# Substitutions in a nanobody against the ParE toxin

The target is the ParE toxin of the type II toxin-antitoxin system parDE, from Bacillota.

Target sequence: MRIEISRQAEKDLAKIEMPIRKRIIKELLDLENSLAGKDIKKLKGEIDRWRLRVGDYHIIMTIDQDKVIILVLHIGHRREIYR

Starting nanobody, numbered sequentially along its chain: QVQLVESGGGLVQAGDSLRLSCAASGRTSIIALVAWFRQAPGKEREFVAAIYWRDGSTYYADSVRGRFTISKDNAKNTVNLRMNSLKSEDTAIYYCAAAVGFDEDDEIPASQFIYWGQGTQVTVSS

The two are predicted to dock like this:
């Protein structure tokens, strides 16, 4: 799988402090090899929306199996609205 | 998992031109911004120029605007810094750096950059 980061997710990352930002990026890069052992959940009521959790942050993404692409849509703190 | 390798540094005379290159390899699809920083002896690392990978927008420090040009080669995953009208004040180690996050409305501090090259020395003699 290849990770692509949307414009909005780039903005979100720029606002996250460096230690957590590095951790999020490492977890995203690990998905290129395997989804195993990652805190990933398909979101109910959404077509092709997945949530990866890293610490207190949720990463919302799409997974295109045909193109072998994971697109990161946005990144937010889990206390921010979950709906 | 992104590797950056600088090349093109050297010794030149004031008024000369020099071209630095930064080759990016590995998981380069996540790169948002590539920048050049420089550090002269006894000074703090300072921003020189940056290029936004998504749309090619360029950004320059005031001290180099009009003299330096940053560009990218999409086919080779390289970023170039053409340095014209070099001055002794331009003597420094030049570092290529890459960031994954970027907001164009914010400043471009070194702390935004996760991946760094080892640096290439540029020396400008009078």
């Amino acid at each position: 799988m290849r990770i692509e980061i949307s414009r909005q997710a780039e903005k979100d990352l720029a606002k996250i402090e460096m230690p957590i930002r590095k951790r999020i990026i490492k977890e995203l890069l690990d998905l290129e090899n395997s989804l195993a052992g990652k805190d990933i959940k398909k979101l109910k009521g959404e077509i092709d929306r997945w949530r990866l959790r890293v610490g207190d942050y949720h990463i919302i993404m799409t997974i295109d199996q045909d193109k072998v692409i994971i697109l990161v849509l946005h990144i937010g703190h889990r206390r921010e609205i979950y709906r | 998992q992104v590797q950056l390798v600088e090349s093109g540094g050297g010794l030149v005379q004031a008024g000369d031109s020099l071209r630095l290159s930064c080759a990016a390899s590995g998981r380069t699809s996540i790169i948002a911004l590539v920048a050049w920083f420089r550090q002269a002896p006894g000074k703090e690392r300072e921003f020189v120029a940056a290029i936004y990978w998504r749309d090619g927008s360029t950004y320059y420090a005031d001290s180099v605007r009009g003299r330096f040009t940053i560009s990218k080669d999409n086919a080779k995953n390289t970023v170039n810094l053409r340095m014209n009208s070099l001055k002794s004040e331009d003597t420094a180690i030049y570092y290529c750096a890459a960031a994954v996050g970027f907001d164009e409305d914010d400043e471009i501090p070194a702390s935004q950059f996760i991946y760094w090259g080892q640096g290439t020395q540029v020396t400008v003699s009078s």

Every structure here is a model, and every verdict on binding is a prediction drawn from it, not a measurement.

## Step 1: I114D

Versus the starting design, the first incumbent, I114D is predicted to bind far worse. I114, in the binder's CDR3, rests against target M18, K22 and I25. Aspartate replaces its nonpolar surface with a charge that is costly to shield from water, and the variant finds no reliable placement on the toxin. In this sequence context, the loss of packing apparently goes uncompensated.

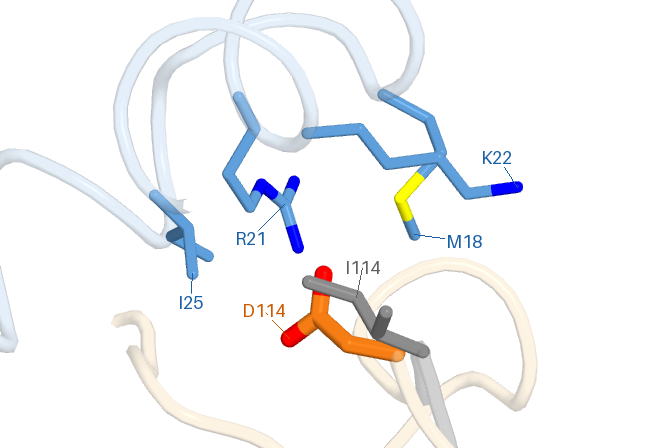
I114D, laid onto the earlier design's pose near target M18, R21, K22 and I25, with the old side chain gray, the new one orange and target residues blue. Throughout, dashed lines are the polar contacts of just the one model drawn; a bond that most other predictions lack is treated as absent in the text.

## Step 2: V100P

When V100P is introduced into the incumbent, predicted binding is greatly weakened. The CDR3 valine lies against target I25, whereas the proline variant yields no trustworthy complex. Proline is also nonpolar, but it restricts the backbone and lacks an amide hydrogen, so it may disturb both the loop and its fit to the target helix.

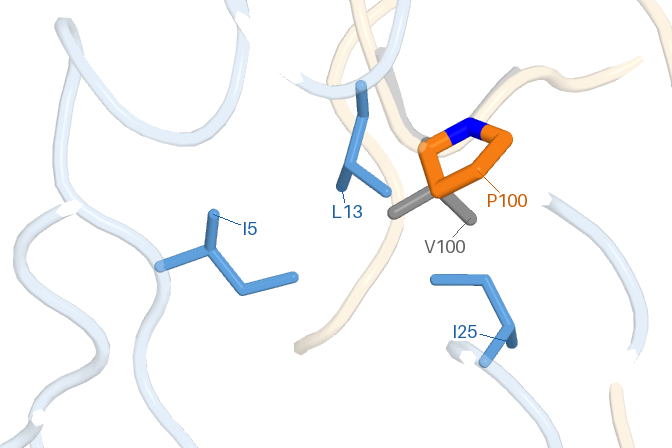
V100P beside target I5, L13 and I25.

## Step 3: F102W

F102W yields a binder predicted to be about equivalent to the incumbent, and it is not retained. This CDR3 position forms a hydrogen bond with target E10, backbone to backbone, with either residue present. Such a bond needs no particular side chain in itself, and there seems to be room for the larger ring without any benefit from it.

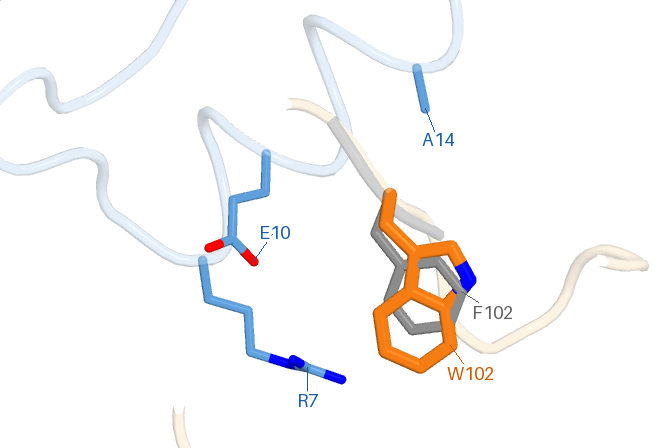
F102W beside target R7, E10 and A14.

## Step 4: F102Y

For F102Y, the computed consequence is a large loss in complex formation. The model no longer settles on a bound arrangement, so the binder's backbone bond to target E10 cannot be assessed. Bulk alone is an unlikely cause, since tryptophan is tolerated. The hydroxyl at the tip of the ring may be poorly accommodated, though the contacts do not establish this.

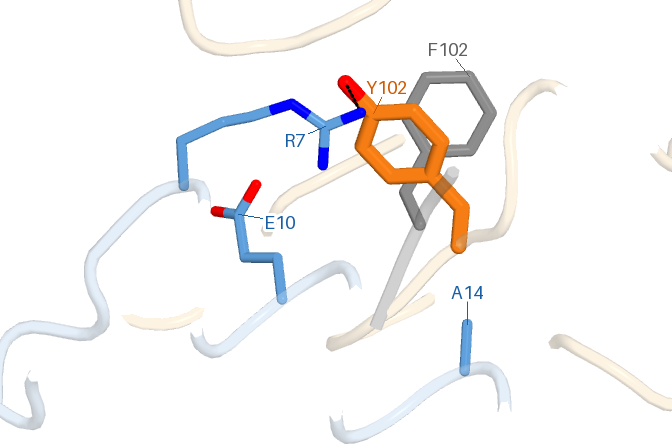
F102Y with target R7, E10 and A14.

## Step 5: V100A

Should V100A be made, recognition of the target is expected to deteriorate sharply. Alanine lacks the branches with which the binder's valine meets target I25, and no convincing pose emerges. Together with the proline result, this suggests that nonpolar character is insufficient and that the position depends on valine's size and shape.

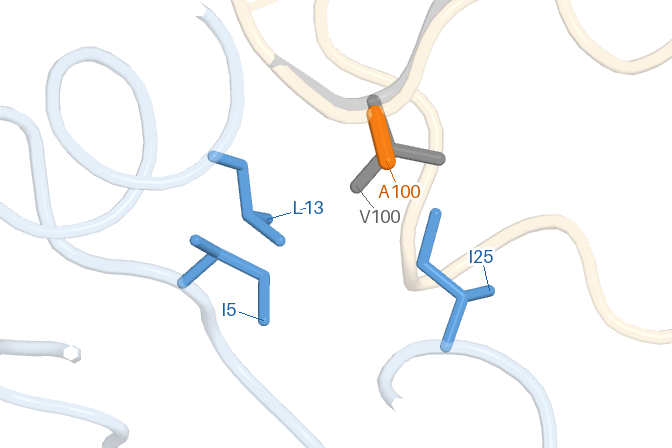
V100A near target I5, L13 and I25.

## Step 6: V34M

With V34M, the binder performs much like the incumbent in the prediction. Neither valine nor methionine at this CDR1 position maintains contact with the toxin, which plausibly explains why one nonpolar residue can stand in for the other. The substitution is not carried forward.

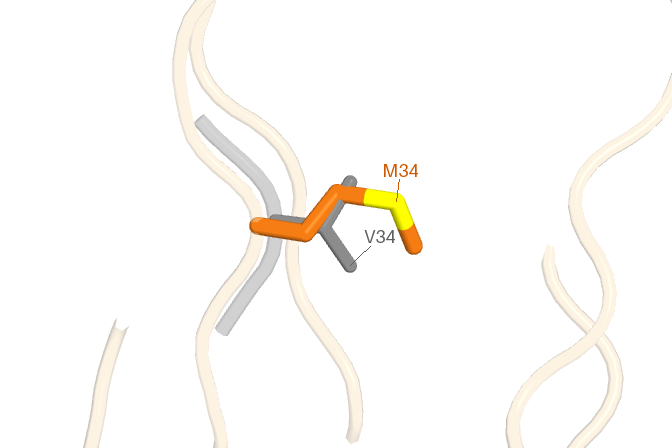
V34M, with no target residue close enough to be drawn.

## Step 7: F113L

Relative to the incumbent, F113L is predicted to bind far worse. F113 in CDR3 only grazes target M18, yet the leucine variant cannot be placed with confidence. So slight a contact does not explain so large an effect. The aromatic ring may instead support the fold of the binder's own loop.

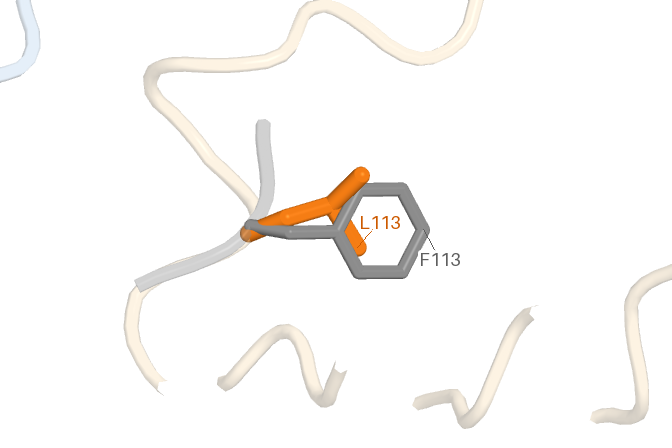
F113L, laid onto the earlier design's pose, with no target residue near enough to be drawn.

## Step 8: I30L

Introducing I30L severely weakens modelled binding. I30 in CDR1 nestles against a hydrophobic patch formed by target I3 and I5, on a strand, and L29, on a helix. With leucine, the position of the binder becomes uncertain. The two residues are isomers that branch at different carbons, so the patch probably selects for shape as well as hydrophobicity.

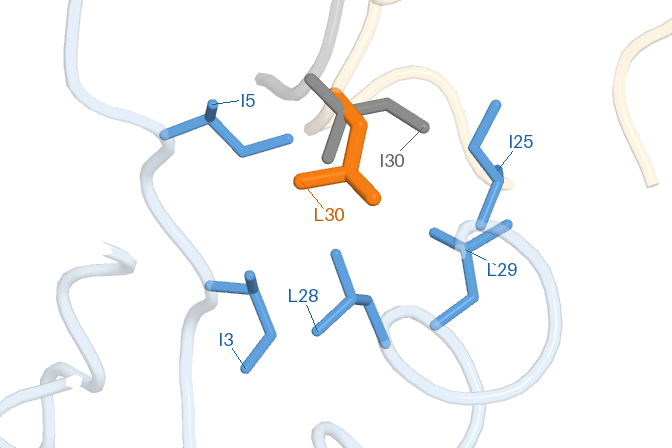
I30L among target I3, I5, I25, L28 and L29.

## Step 9: F113E

F113E yields a much looser binder, according to the model. The marginal contact between binder F113 and target M18 gives way to a complex with no dependable geometry. A charged replacement thus fares like the aliphatic one, consistent with a structural role for the ring, although the target contacts alone leave the cause open.

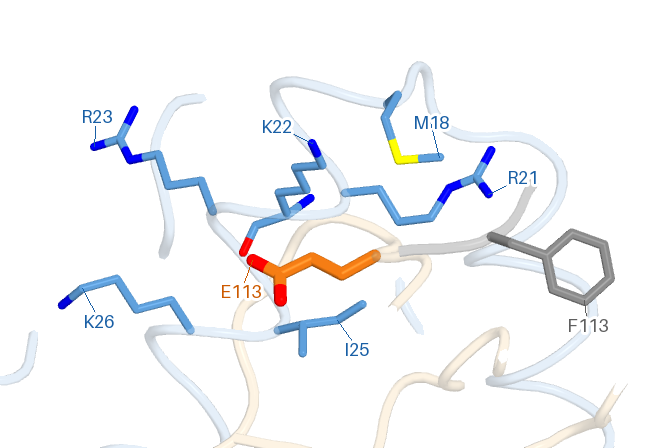
F113E, laid onto the earlier design's pose, with target M18, R21, K22, R23, I25 and K26.

## Step 10: Q112F

Q112F brings a large predicted loss in binding. The CDR3 glutamine hydrogen-bonds to the backbone of target A14 and to target R21. A phenyl ring can reproduce neither bond, and the variant has no well-defined binding mode. Lost polar contacts, added bulk or both may be responsible.

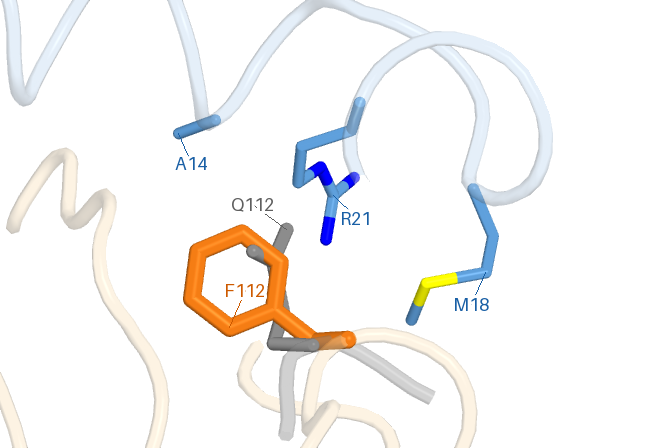
Q112F next to target A14, M18 and R21.

## Step 11: I114E

If I114E is made, recognition is predicted to deteriorate. The isoleucine's packing against target M18, K22 and I25 disappears, and the binder adopts a different pose, in which E114 forms a salt bridge with target R49. That ion pair belongs to another arrangement altogether and apparently does not make up for the original fit. The starting design remains the incumbent.

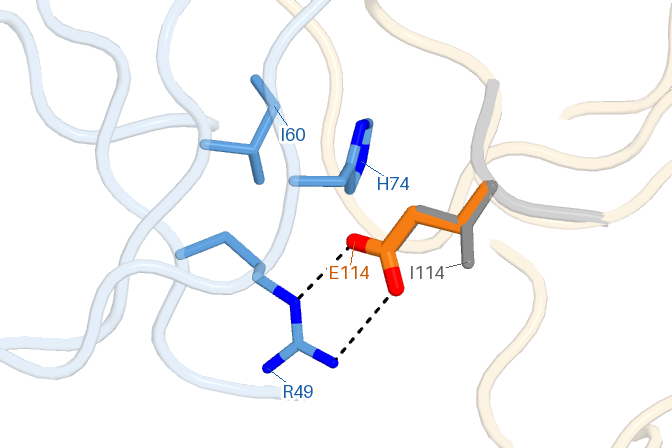
I114E near target R49, I60 and H74, with the old binder laid onto the new pose.

## Step 12: D106R

With D106R, the binder outperforms the incumbent in the prediction, and the variant takes its place. D106 in CDR3 has no lasting contact with the toxin, while R106 just brushes target A14 and K15. Elsewhere in the loop, binder F102 gains a backbone-to-backbone hydrogen bond with target K11.

Charge complementarity is an unlikely explanation, because the new arginine approaches a lysine. More plausibly, the substitution acts indirectly, helping an acid-rich CDR3 settle against the target helix.

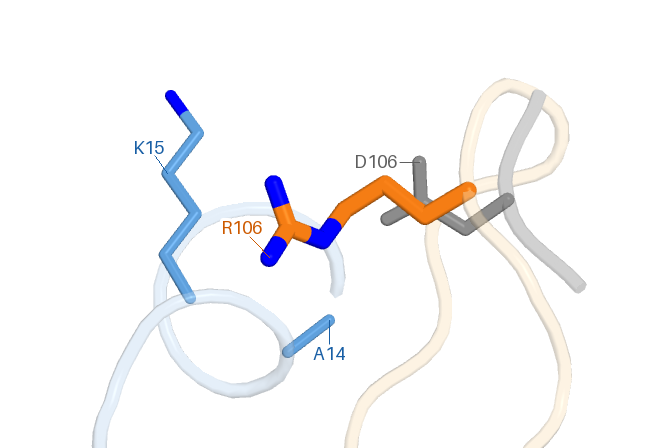
D106R beside target A14 and K15.

## Step 13: Y115H

Versus the incumbent, which now carries D106R, Y115H is predicted to bind worse. Y115 in CDR3 lightly touches target I25 and L29, and the histidine keeps no consistent contact. Its smaller, more polar ring probably covers the edge of this hydrophobic surface less well, so tyrosine stays.

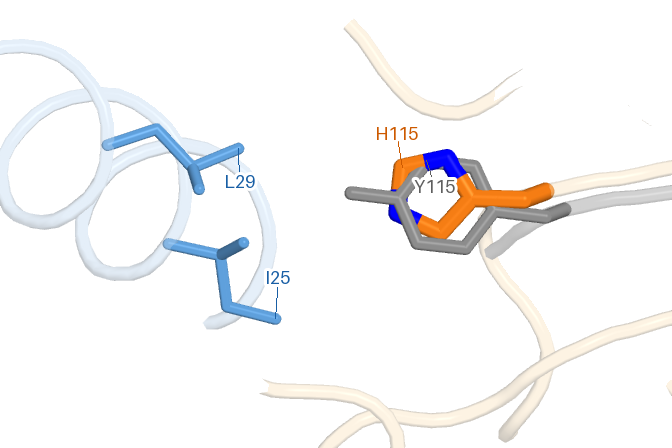
Y115H near target I25 and L29.

## Step 14: R54Y

When R54Y is introduced, computed binding is much weakened. R54 in CDR2 hydrogen-bonds to the backbone of target I5, forms a salt bridge with target E10, and lies against target R7 despite their like charges. Tyrosine sustains none of these contacts. Binder F102 also loses its backbone bond with target K11, while gaining one to target R7.

Relieving the like-charge pairing seems poor compensation for giving up a side chain that ties the target's strand and helix to the binder. The arginine is kept.

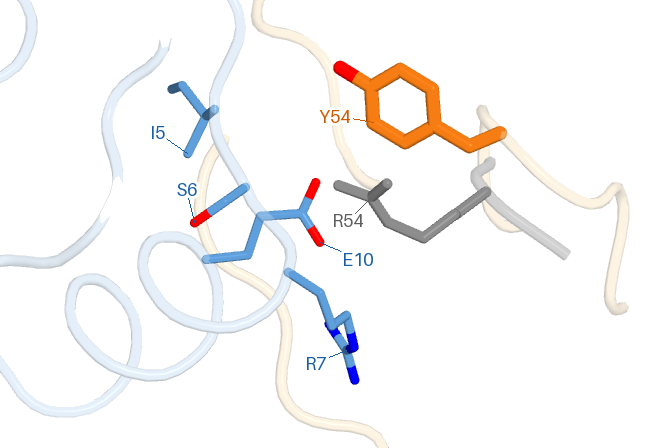
R54Y with target I5, S6, R7 and E10.

## Step 15: I114D

I114D, applied to the incumbent bearing D106R, yields a binder predicted to be tighter, and it becomes the new incumbent. The isoleucine's contacts with target M18 and K22 are given up, but D114 still packs against target I25 and forms a salt bridge with target R21.

The same substitution was strongly unfavorable in step 1, and the two backgrounds differ only at position 106. One reading is that D106R seats the loop so that the carboxylate can reach R21; it also makes the loop less negative. Glutamate was tried only without D106R, so its behavior in this background is unknown.

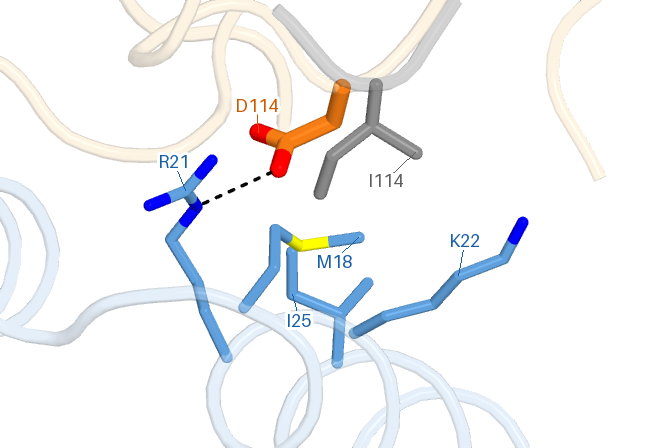
I114D beside target M18, R21, K22 and I25.

## Step 16: F102L

F102L carries a large predicted penalty relative to the incumbent and is not retained. The binder's backbone bonds with target E10 and K11 survive, but its CDR2 residue Y52 no longer packs against E10. Those backbone bonds are evidently not enough. A large, mostly nonpolar ring may organize the neighboring side chains, a role that phenylalanine and tryptophan could fill but the smaller leucine and hydroxyl-tipped tyrosine apparently cannot.

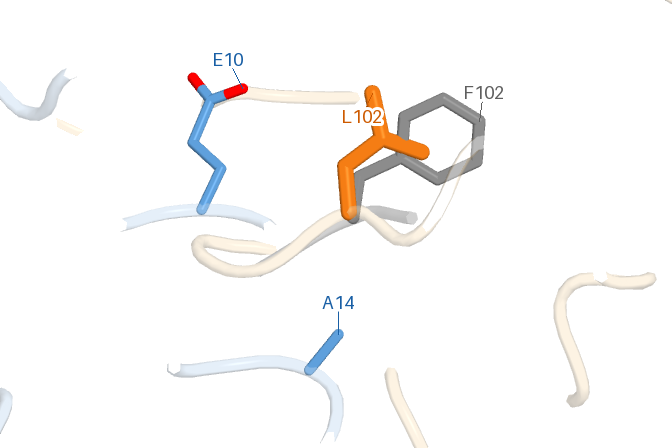
F102L near target E10 and A14.

## The resulting design

The best design overall is D106R/I114D. It is predicted to bind far better than the starting nanobody, with moderate confidence in the modelled interface.

Final sequence: QVQLVESGGGLVQAGDSLRLSCAASGRTSIIALVAWFRQAPGKEREFVAAIYWRDGSTYYADSVRGRFTISKDNAKNTVNLRMNSLKSEDTAIYYCAAAVGFDEDREIPASQFDYWGQGTQVTVSS

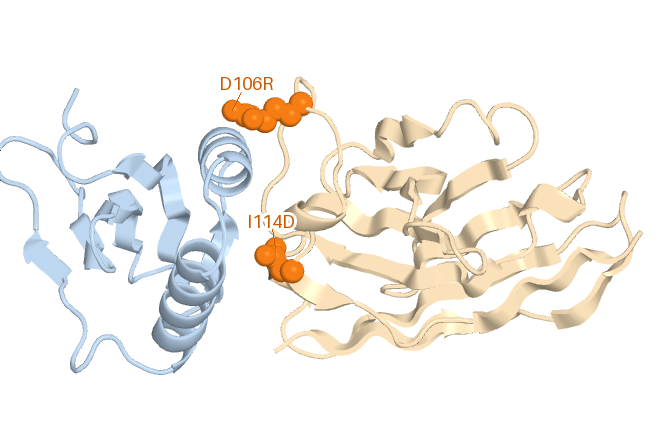
The whole final complex, with the target pale blue, the binder pale orange and the side chains that differ from the start shown as orange spheres.

## What ParE wants from a binder

The predictions favor closely fitted nonpolar side chains on the toxin's hydrophobic surface: binder I30 against target I3, I5 and L29, and binder V100 against target L13 and I25. At the margin of this surface, they prefer tyrosine to histidine at binder position 115.

Around target E10, they favor arginine at binder position 54 for its salt bridge and its bond to the I5 backbone. Phenylalanine suits position 102, whose backbone pairs with target E10 and K11; tryptophan served about equally in the starting background. Binder Y52 hydrogen-bonds to E10, and salt bridges join binder R27 to target E32 and binder E104 to target R7, though no substitution tests these positions.

Near target R21, the predictions favor aspartate at binder position 114, but only in the company of R106. Without that arginine, both acids tried do worse than isoleucine.

The changes to avoid, by these models, are reshaping I30 or V100, exchanging R54 for tyrosine, placing leucine or tyrosine at 102, putting phenylalanine in place of the polar Q112, and removing the ring of F113, however little it touches the toxin.